# Tuning a minibinder against a methyltransferase domain protein

The starting design is a helical minibinder of 73 residues that sits against strands and loops of its target, a methyltransferase type 11 domain-containing protein.

Target sequence: MKILDACCGSKMFWYDKHEPHTTYIDNRSEVGQFKDRDYIRNVVVAPDIIGDFRKLPFDDNEFDLVIFDPPHLINAGDKSWLKIKYGRLPKNDWPSYISDGFSECMRVLKPTGTLLFKWSSDQISFSDVFKAIGQKPILGDRRGRTRWSVFIKEIKSD

Starting binder: SLLRRAQIAARTLHFFFKQQGEYGIFINLPQKLAAYLEDKGLPDDGAQIMKEAIERARKAGVSDEEIERFINQ

This is the structural model for those sequences.
């Protein structure tokens, strides 16, 4: 089992942040304390590889599972806690930014592999993000503003 | 085949969500995959997905009573 977390951030959803089958990548590496209004927040963004999910440093068909949890906000201040926590998408170019990332995740995914996509509809709807991706998931497992969606690669005929 | 792809996806997602402590999905996610196969006109393949999911849940220590409860959610 080979797993890629293509935009890991602080690995908030990982119980074991050093899961042995998983490679963690993010475009930033950051350890420190940041002010969130009246709170001091600790931040640990410590990927195995610093990289851009739009040009992943892996071969075609390498991973059994790719997790794609990209930034979902276009409006967040440069120094805001929200931007630090979740990252930020380019306001005018986010459709191609997401579609390029999704295409790279699919490229590194094995033909038999599964892509797990996480999205929050706080600023950009599920309809708009799936339109940008250009594919529909085979299933989604959640209601509400934050959902996991499942994609597979196209099935080849025998 | 579509069945083989669903089988691989079910095993992969079982592995991932087990690592996250999400035990209820051992049945619920395969049920959605089985429904997907049924919608594609493959009800026997959907039944095979469920049979394998029940076997995986038993191997992971889920009781038959818990499995039945998850099926009926």
């Amino acid at each position: 089992m080979k797993i890629l977390d293509a935009c890991c951030g602080s690995k908030m959803f990982w119980y074991d942040k050093h899961e042995p089958h998983t490679t963690y990548i993010d475009n930033r590496s950051e350890v420190g304390q940041f002010k969130d209004r009246d709170y001091i927040r600790n931040v640990v963004v410590a990927p195995d590889i610093i990289g851009d999910f739009r040009k992943l440093p892996f071969d075609d068909n390498e991973f059994d599972l790719v997790i794609f949890d990209p930034p979902h906000l276009i409006n967040a201040g440069d120094k805001s806690w929200l931007k630090i926590k979740y990252g930020r998408l380019p306001k005018n170019d986010w459709p191609s930014y997401i579609s390029d990332g999704f295409s790279e995740c699919m490229r590194v995914l094995k033909p038999t592999g599964t892509l797990l996509f996480k999205w929050s509809s706080d600023q950009i709807s599920f309809s708009d993000v799936f339109k940008a991706i250009g594919q529909k998931p085979i299933l989604g497992d959640r209601r509400g503003r934050t959902r996991w969606s499942v994609f597979i690669k196209e099935i080849k005929s025998d | 085949s579509l069945l083989r792809r669903a089988q691989i996806a079910a095993r992969t997602l079982h592995f991932f969500f087990k690592q996250q402590g999400e035990y209820g999905i051992f049945i619920n996610l395969p049920q959605k995959l089985a429904a997907y196969l049924e919608d594609k006109g493959l009800p026997d393949d959907g039944a095979q997905i469920m049979k394998e999911a029940i076997e995986r849940a038993r191997k992971a220590g889920v009781s038959d009573e818990e499995i039945e409860r998850f099926i009926n959610q």

Binder helix 1 lays L13, F16 and F17 on a hydrophobic patch around target L116, while its R5 and Q20 hydrogen-bond to the target's backbone. Helix 2 gathers L29, K32 and L33 around target L139.

All structures and binding effects here come from computation, not experiment. Each mutant is built on the best design so far, called the parent, and compared with it.

## 1. Q19R

Binder Q19, in helix 1, only grazes target Y15 and E19. Is Q19R an upgrade for binding?

Prediction: Yes, it's an upgrade, and this mutant becomes the parent. The arginine rests against target E19 and forms a salt bridge with it. That charge pairing probably explains the gain, although binder R5 loses contact with target I155.

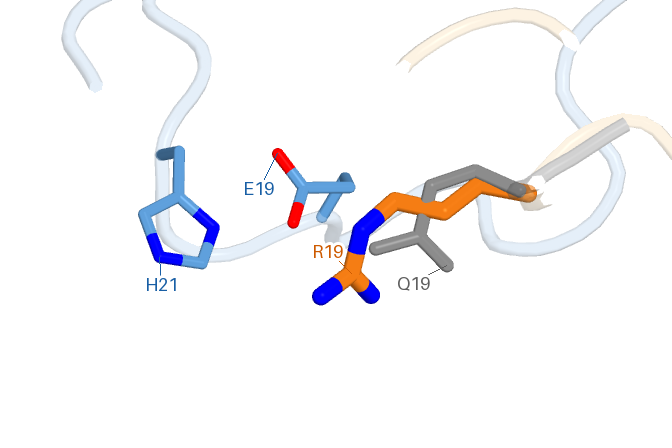
Q19R beside target E19 and H21, with the old side chain gray, the new one orange and target residues blue. In every panel, a dashed line is a polar contact in that particular model; some don't hold up in repeat predictions, and the text doesn't count them.

## 2. Y36R

Binder Y36, in helix 2, leans on target I138. After Y36R, does the binder attach better?

Prediction: No, it attaches far less well, and the model finds no reliable placement for it. A charged side chain is probably a poor substitute for an aromatic ring against isoleucine.

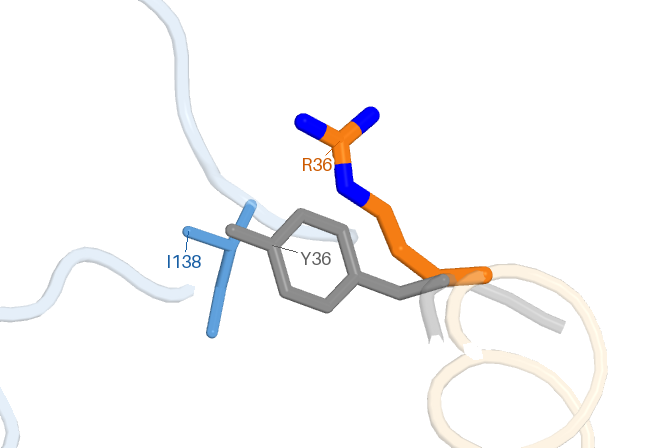
Y36R beside target I138.

## 3. I8R

Binder I8, in helix 1, sits against target T112. Could I8R cost the binder some of its grip?

Prediction: Yes, the grip loosens greatly, leaving no dependable bound structure. This spot may suit a compact hydrophobic residue better than a long, charged one.

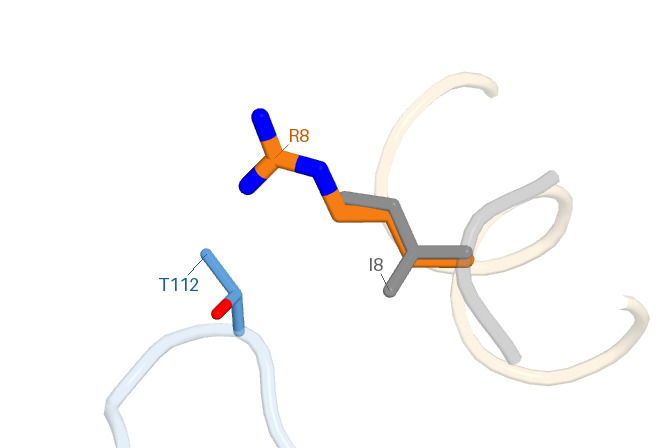
I8R beside target T112.

## 4. R5F+R19K

In binder helix 1, R5 hydrogen-bonds to the backbone of target P111 and K153, and R19 pairs with target E19. Does R5F+R19K tighten or loosen the modelled complex?

Prediction: It loosens the complex severely, and the binder's position becomes uncertain. Phenylalanine cannot make arginine's side-chain hydrogen bonds, while lysine keeps the charge but has less reach. Either mutation could contribute.

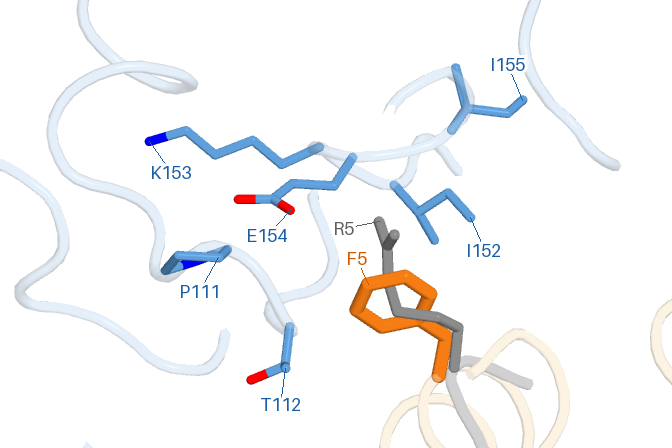
R5F with target P111, T112, I152, K153, E154 and I155.

## 5. R19E

Binder R19 forms a salt bridge with target E19. Is reversing its charge with R19E harmful or helpful?

Prediction: Very harmful, apparently, with no convincing complex formed. Repulsion between the two glutamates is the likely cause.

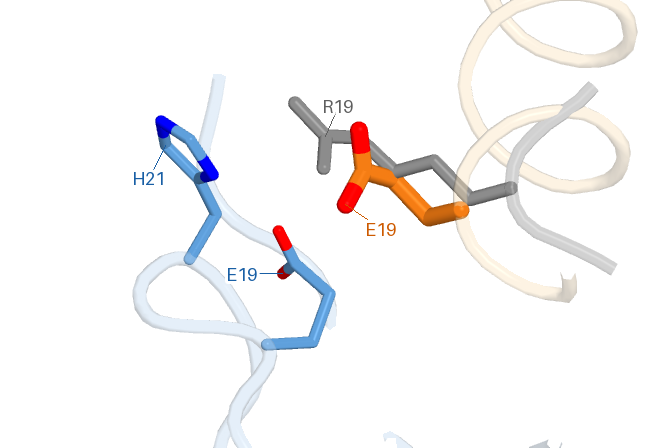
R19E beside target E19 and H21.

## 6. Y36R+A57L

Binder Y36 touches target I138, while A57, in helix 3, has no lasting contact with the target. Should Y36R+A57L be avoided?

Prediction: Yes, computed binding drops steeply and no clear pose emerges. Y36R alone does similar damage, so it could account for the loss, and A57L does not rescue it.

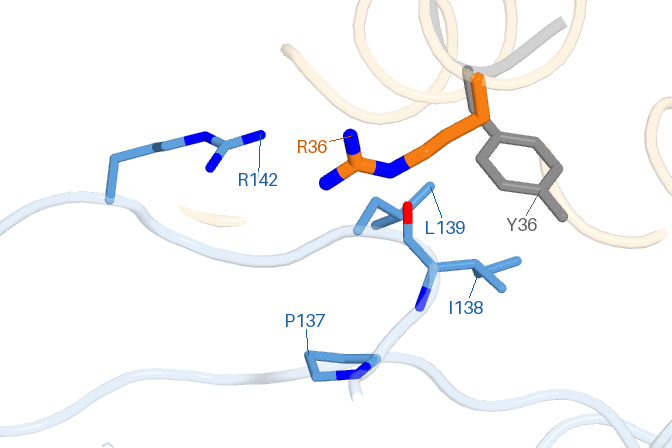
Y36R, laid onto the parent's pose, with target P137, I138, L139 and R142.

## 7. P30A+D44E

Neither binder P30, in helix 2, nor D44, in helix 3, touches the target consistently. Is P30A+D44E an upgrade over the parent?

Prediction: Yes, it's a large upgrade, and both mutations are carried forward. The new residues make no steady contact either, but the interface shifts. Binder F16 and I25 now reach target W148, and binder L29 meets target V150. Meanwhile, binder L13 leaves target T114, and binder K32 loses its hydrogen bond to the backbone of target G140.

Removing a proline may let helix 2 settle more favorably, but neither mutation is tested alone, so neither can take the credit.

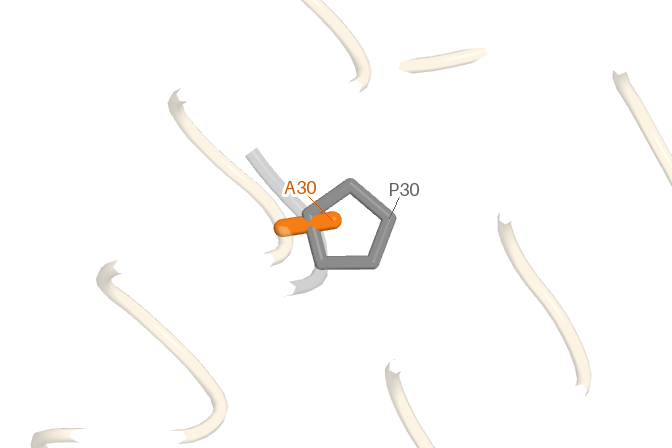
P30A, with no target residue near enough to draw.

## 8. R19P

In the new parent, binder R19 still lies against target E19. After R19P, does the binder attach better?

Prediction: No, it attaches less well. The proline merely brushes target Y15, although binder T12 gains contact with target T114. Losing the positive charge near target E19 probably hurts, and proline may also strain the helix.

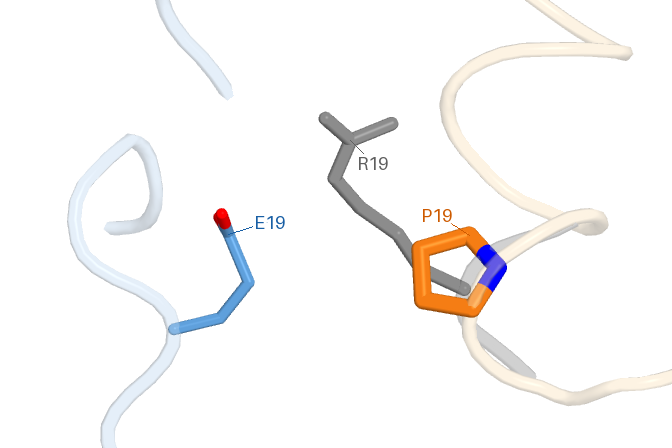
R19P beside target E19.

## 9. I25L

Binder I25, in helix 2, rests on target W148. Could I25L weaken the binder's grip?

Prediction: No, the grip stays about as before, and the parent is kept. Leucine touches the same tryptophan, while binder K32 stops packing against target D141. The ring seems to accept either of these similarly sized hydrophobic residues.

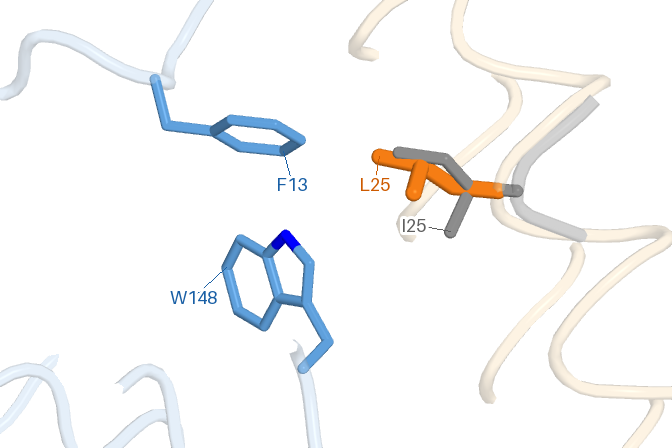
I25L with target F13 and W148.

## 10. R5Y+L29Y

Binder R5 now hydrogen-bonds to the backbone of target P111 and G113 and lies against target T112, I152 and I155. Binder L29 touches target V150. Does R5Y+L29Y tighten or loosen the modelled complex?

Prediction: It loosens the complex greatly, leaving no trustworthy pose. Tyrosine may fail to replace the hydrogen bonds at position 5, crowd position 29, or both.

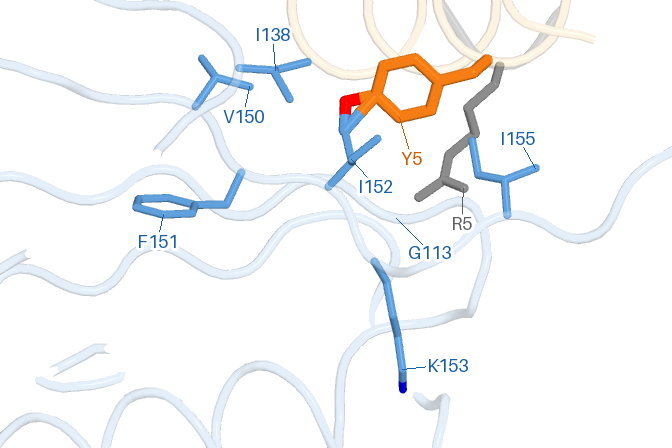
R5Y with target G113, I138, V150, F151, I152, K153 and I155.

## 11. F17I

Binder F17, in helix 1, contacts target L116 and W148. Is F17I harmful or helpful?

Prediction: Very harmful, apparently, and the binder cannot be placed reliably. Being hydrophobic seems insufficient here, as isoleucine lacks the reach and flat face of a phenyl ring.

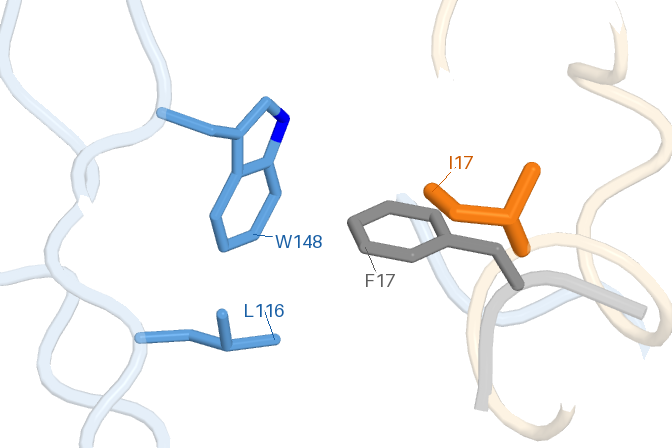
F17I with target L116 and W148.

## 12. A57V

Binder A57, in helix 3, has no stable partner on the target. Should A57V be avoided?

Prediction: Not necessarily; it's about neutral, and the parent stays. Valine makes no steady contact either, which may be why it matters little. Elsewhere, binder K32 loses its packing against target D141.

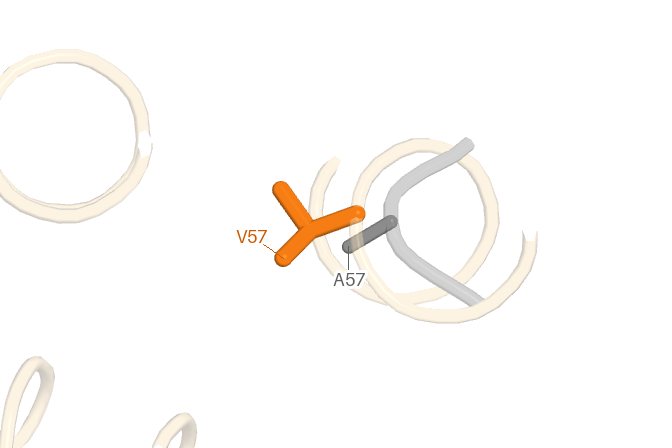
A57V, with no target residue close enough to show.

## 13. L13A

Binder L13, in helix 1, nestles against target L116 and V150. Is L13A an upgrade for binding?

Prediction: No, it's a large downgrade. Alanine hardly reaches either residue. Binder A9 and T12 gain contact with target T114, but T12 leaves target M1, and binder F15 leaves target I3 and H21. Removing leucine's bulk may let the helix shift, disturbing contacts farther along.

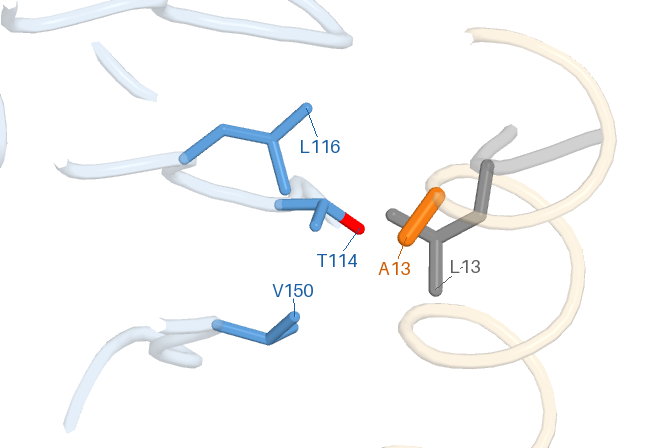
L13A with target T114, L116 and V150.

## 14. R19H+L29Y

Binder R19 touches target E19, and binder L29 touches target V150. After R19H+L29Y, does the binder attach better?

Prediction: No, it attaches far less well, with no well-defined pose. Histidine is mostly uncharged at neutral pH, and tyrosine may be too bulky. Both mutants containing L29Y fare badly, which casts suspicion on it without isolating its effect.

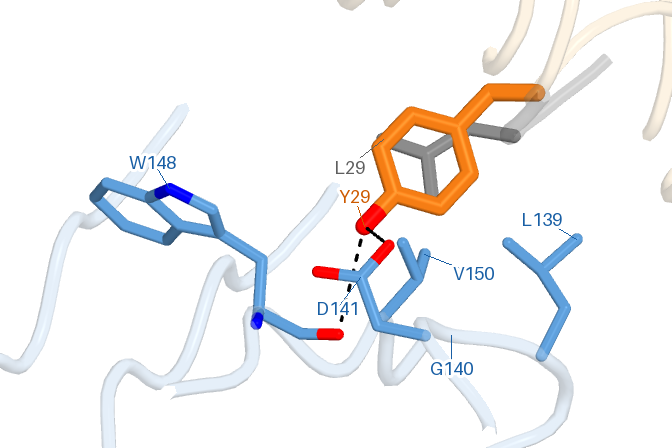
L29Y with target L139, G140, D141, W148 and V150.

## 15. F17H

Binder F17 sets its ring against target L116 and W148. Could F17H cost the binder some grip?

Prediction: Yes, the grip loosens sharply, and the bound arrangement is left unresolved. Histidine is aromatic but smaller and more polar. Together with F17I, this suggests that the site needs both size and hydrophobicity.

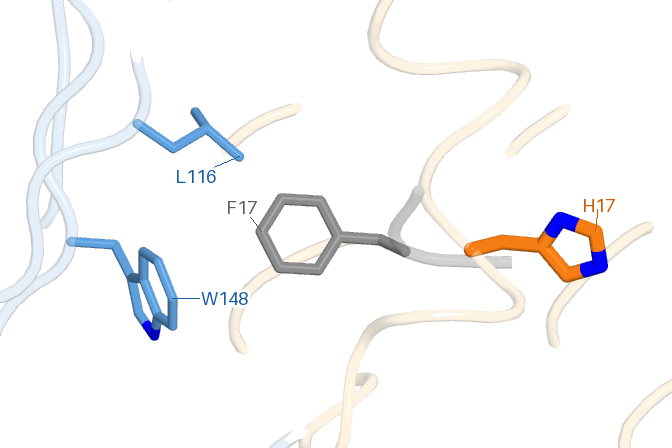
F17H with target L116 and W148.

## 16. A9L

Binder A9, in helix 1, only skims target T114. Does A9L tighten or loosen the modelled complex?

Prediction: It tightens the complex greatly, and the mutation is kept. Leucine fits against target T114, V150 and I152, probably filling space that alanine leaves open. This appears to outweigh the loss of contact between binder L13 and target V150, and between binder K32 and target L139.

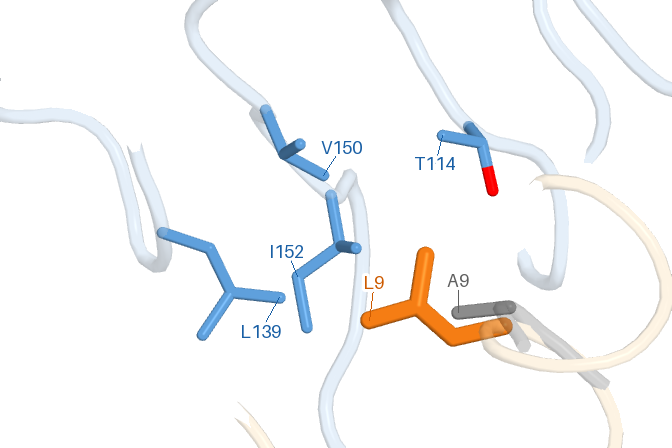
A9L with target T114, L139, V150 and I152.

## The resulting design

The best design carries A9L+Q19R+P30A+D44E. It is predicted to bind far better than the start, and its interface is modelled with confidence.

Final binder: SLLRRAQILARTLHFFFKRQGEYGIFINLAQKLAAYLEDKGLPEDGAQIMKEAIERARKAGVSDEEIERFINQ

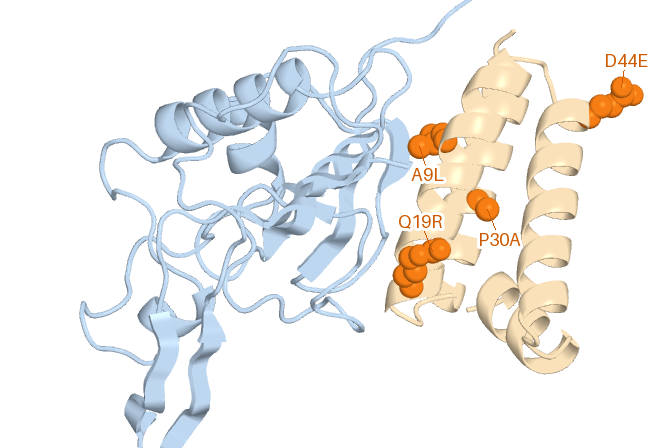
The whole final complex, with the target pale blue, the binder pale orange and side chains that differ from the start as orange spheres.

## What this target wants

The predictions favor a well-filled hydrophobic face on binder helix 1. Leucine at position 9 reaches target T114, V150 and I152, while binder F16 and F17 cover target L116 and W148. Binder T12 and F15 extend this face toward target M1. I8 and L13 also look worth keeping: the replacements tried fare badly, although neither residue is among the final design's steady contacts.

Polar residues flank that face. Arginine is favored at binder position 19, opposite target E19, while binder R5 and Q20 hydrogen-bond to the backbone of target loops.

On helix 2, the favored design has an aliphatic residue at position 25, where isoleucine and leucine serve about equally. It also sets binder L29, L33 and Y36 against target V150, L139 and I138, respectively. Binder A30 and E44 are favored as a pair, despite making no steady contact.

The predictions argue against arginine at binder positions 8 and 36, alanine at 13, isoleucine or histidine at 17, and glutamate or proline at 19. Aromatic residues at 5 and tyrosine at 29 look risky too, though that evidence comes only from double mutants.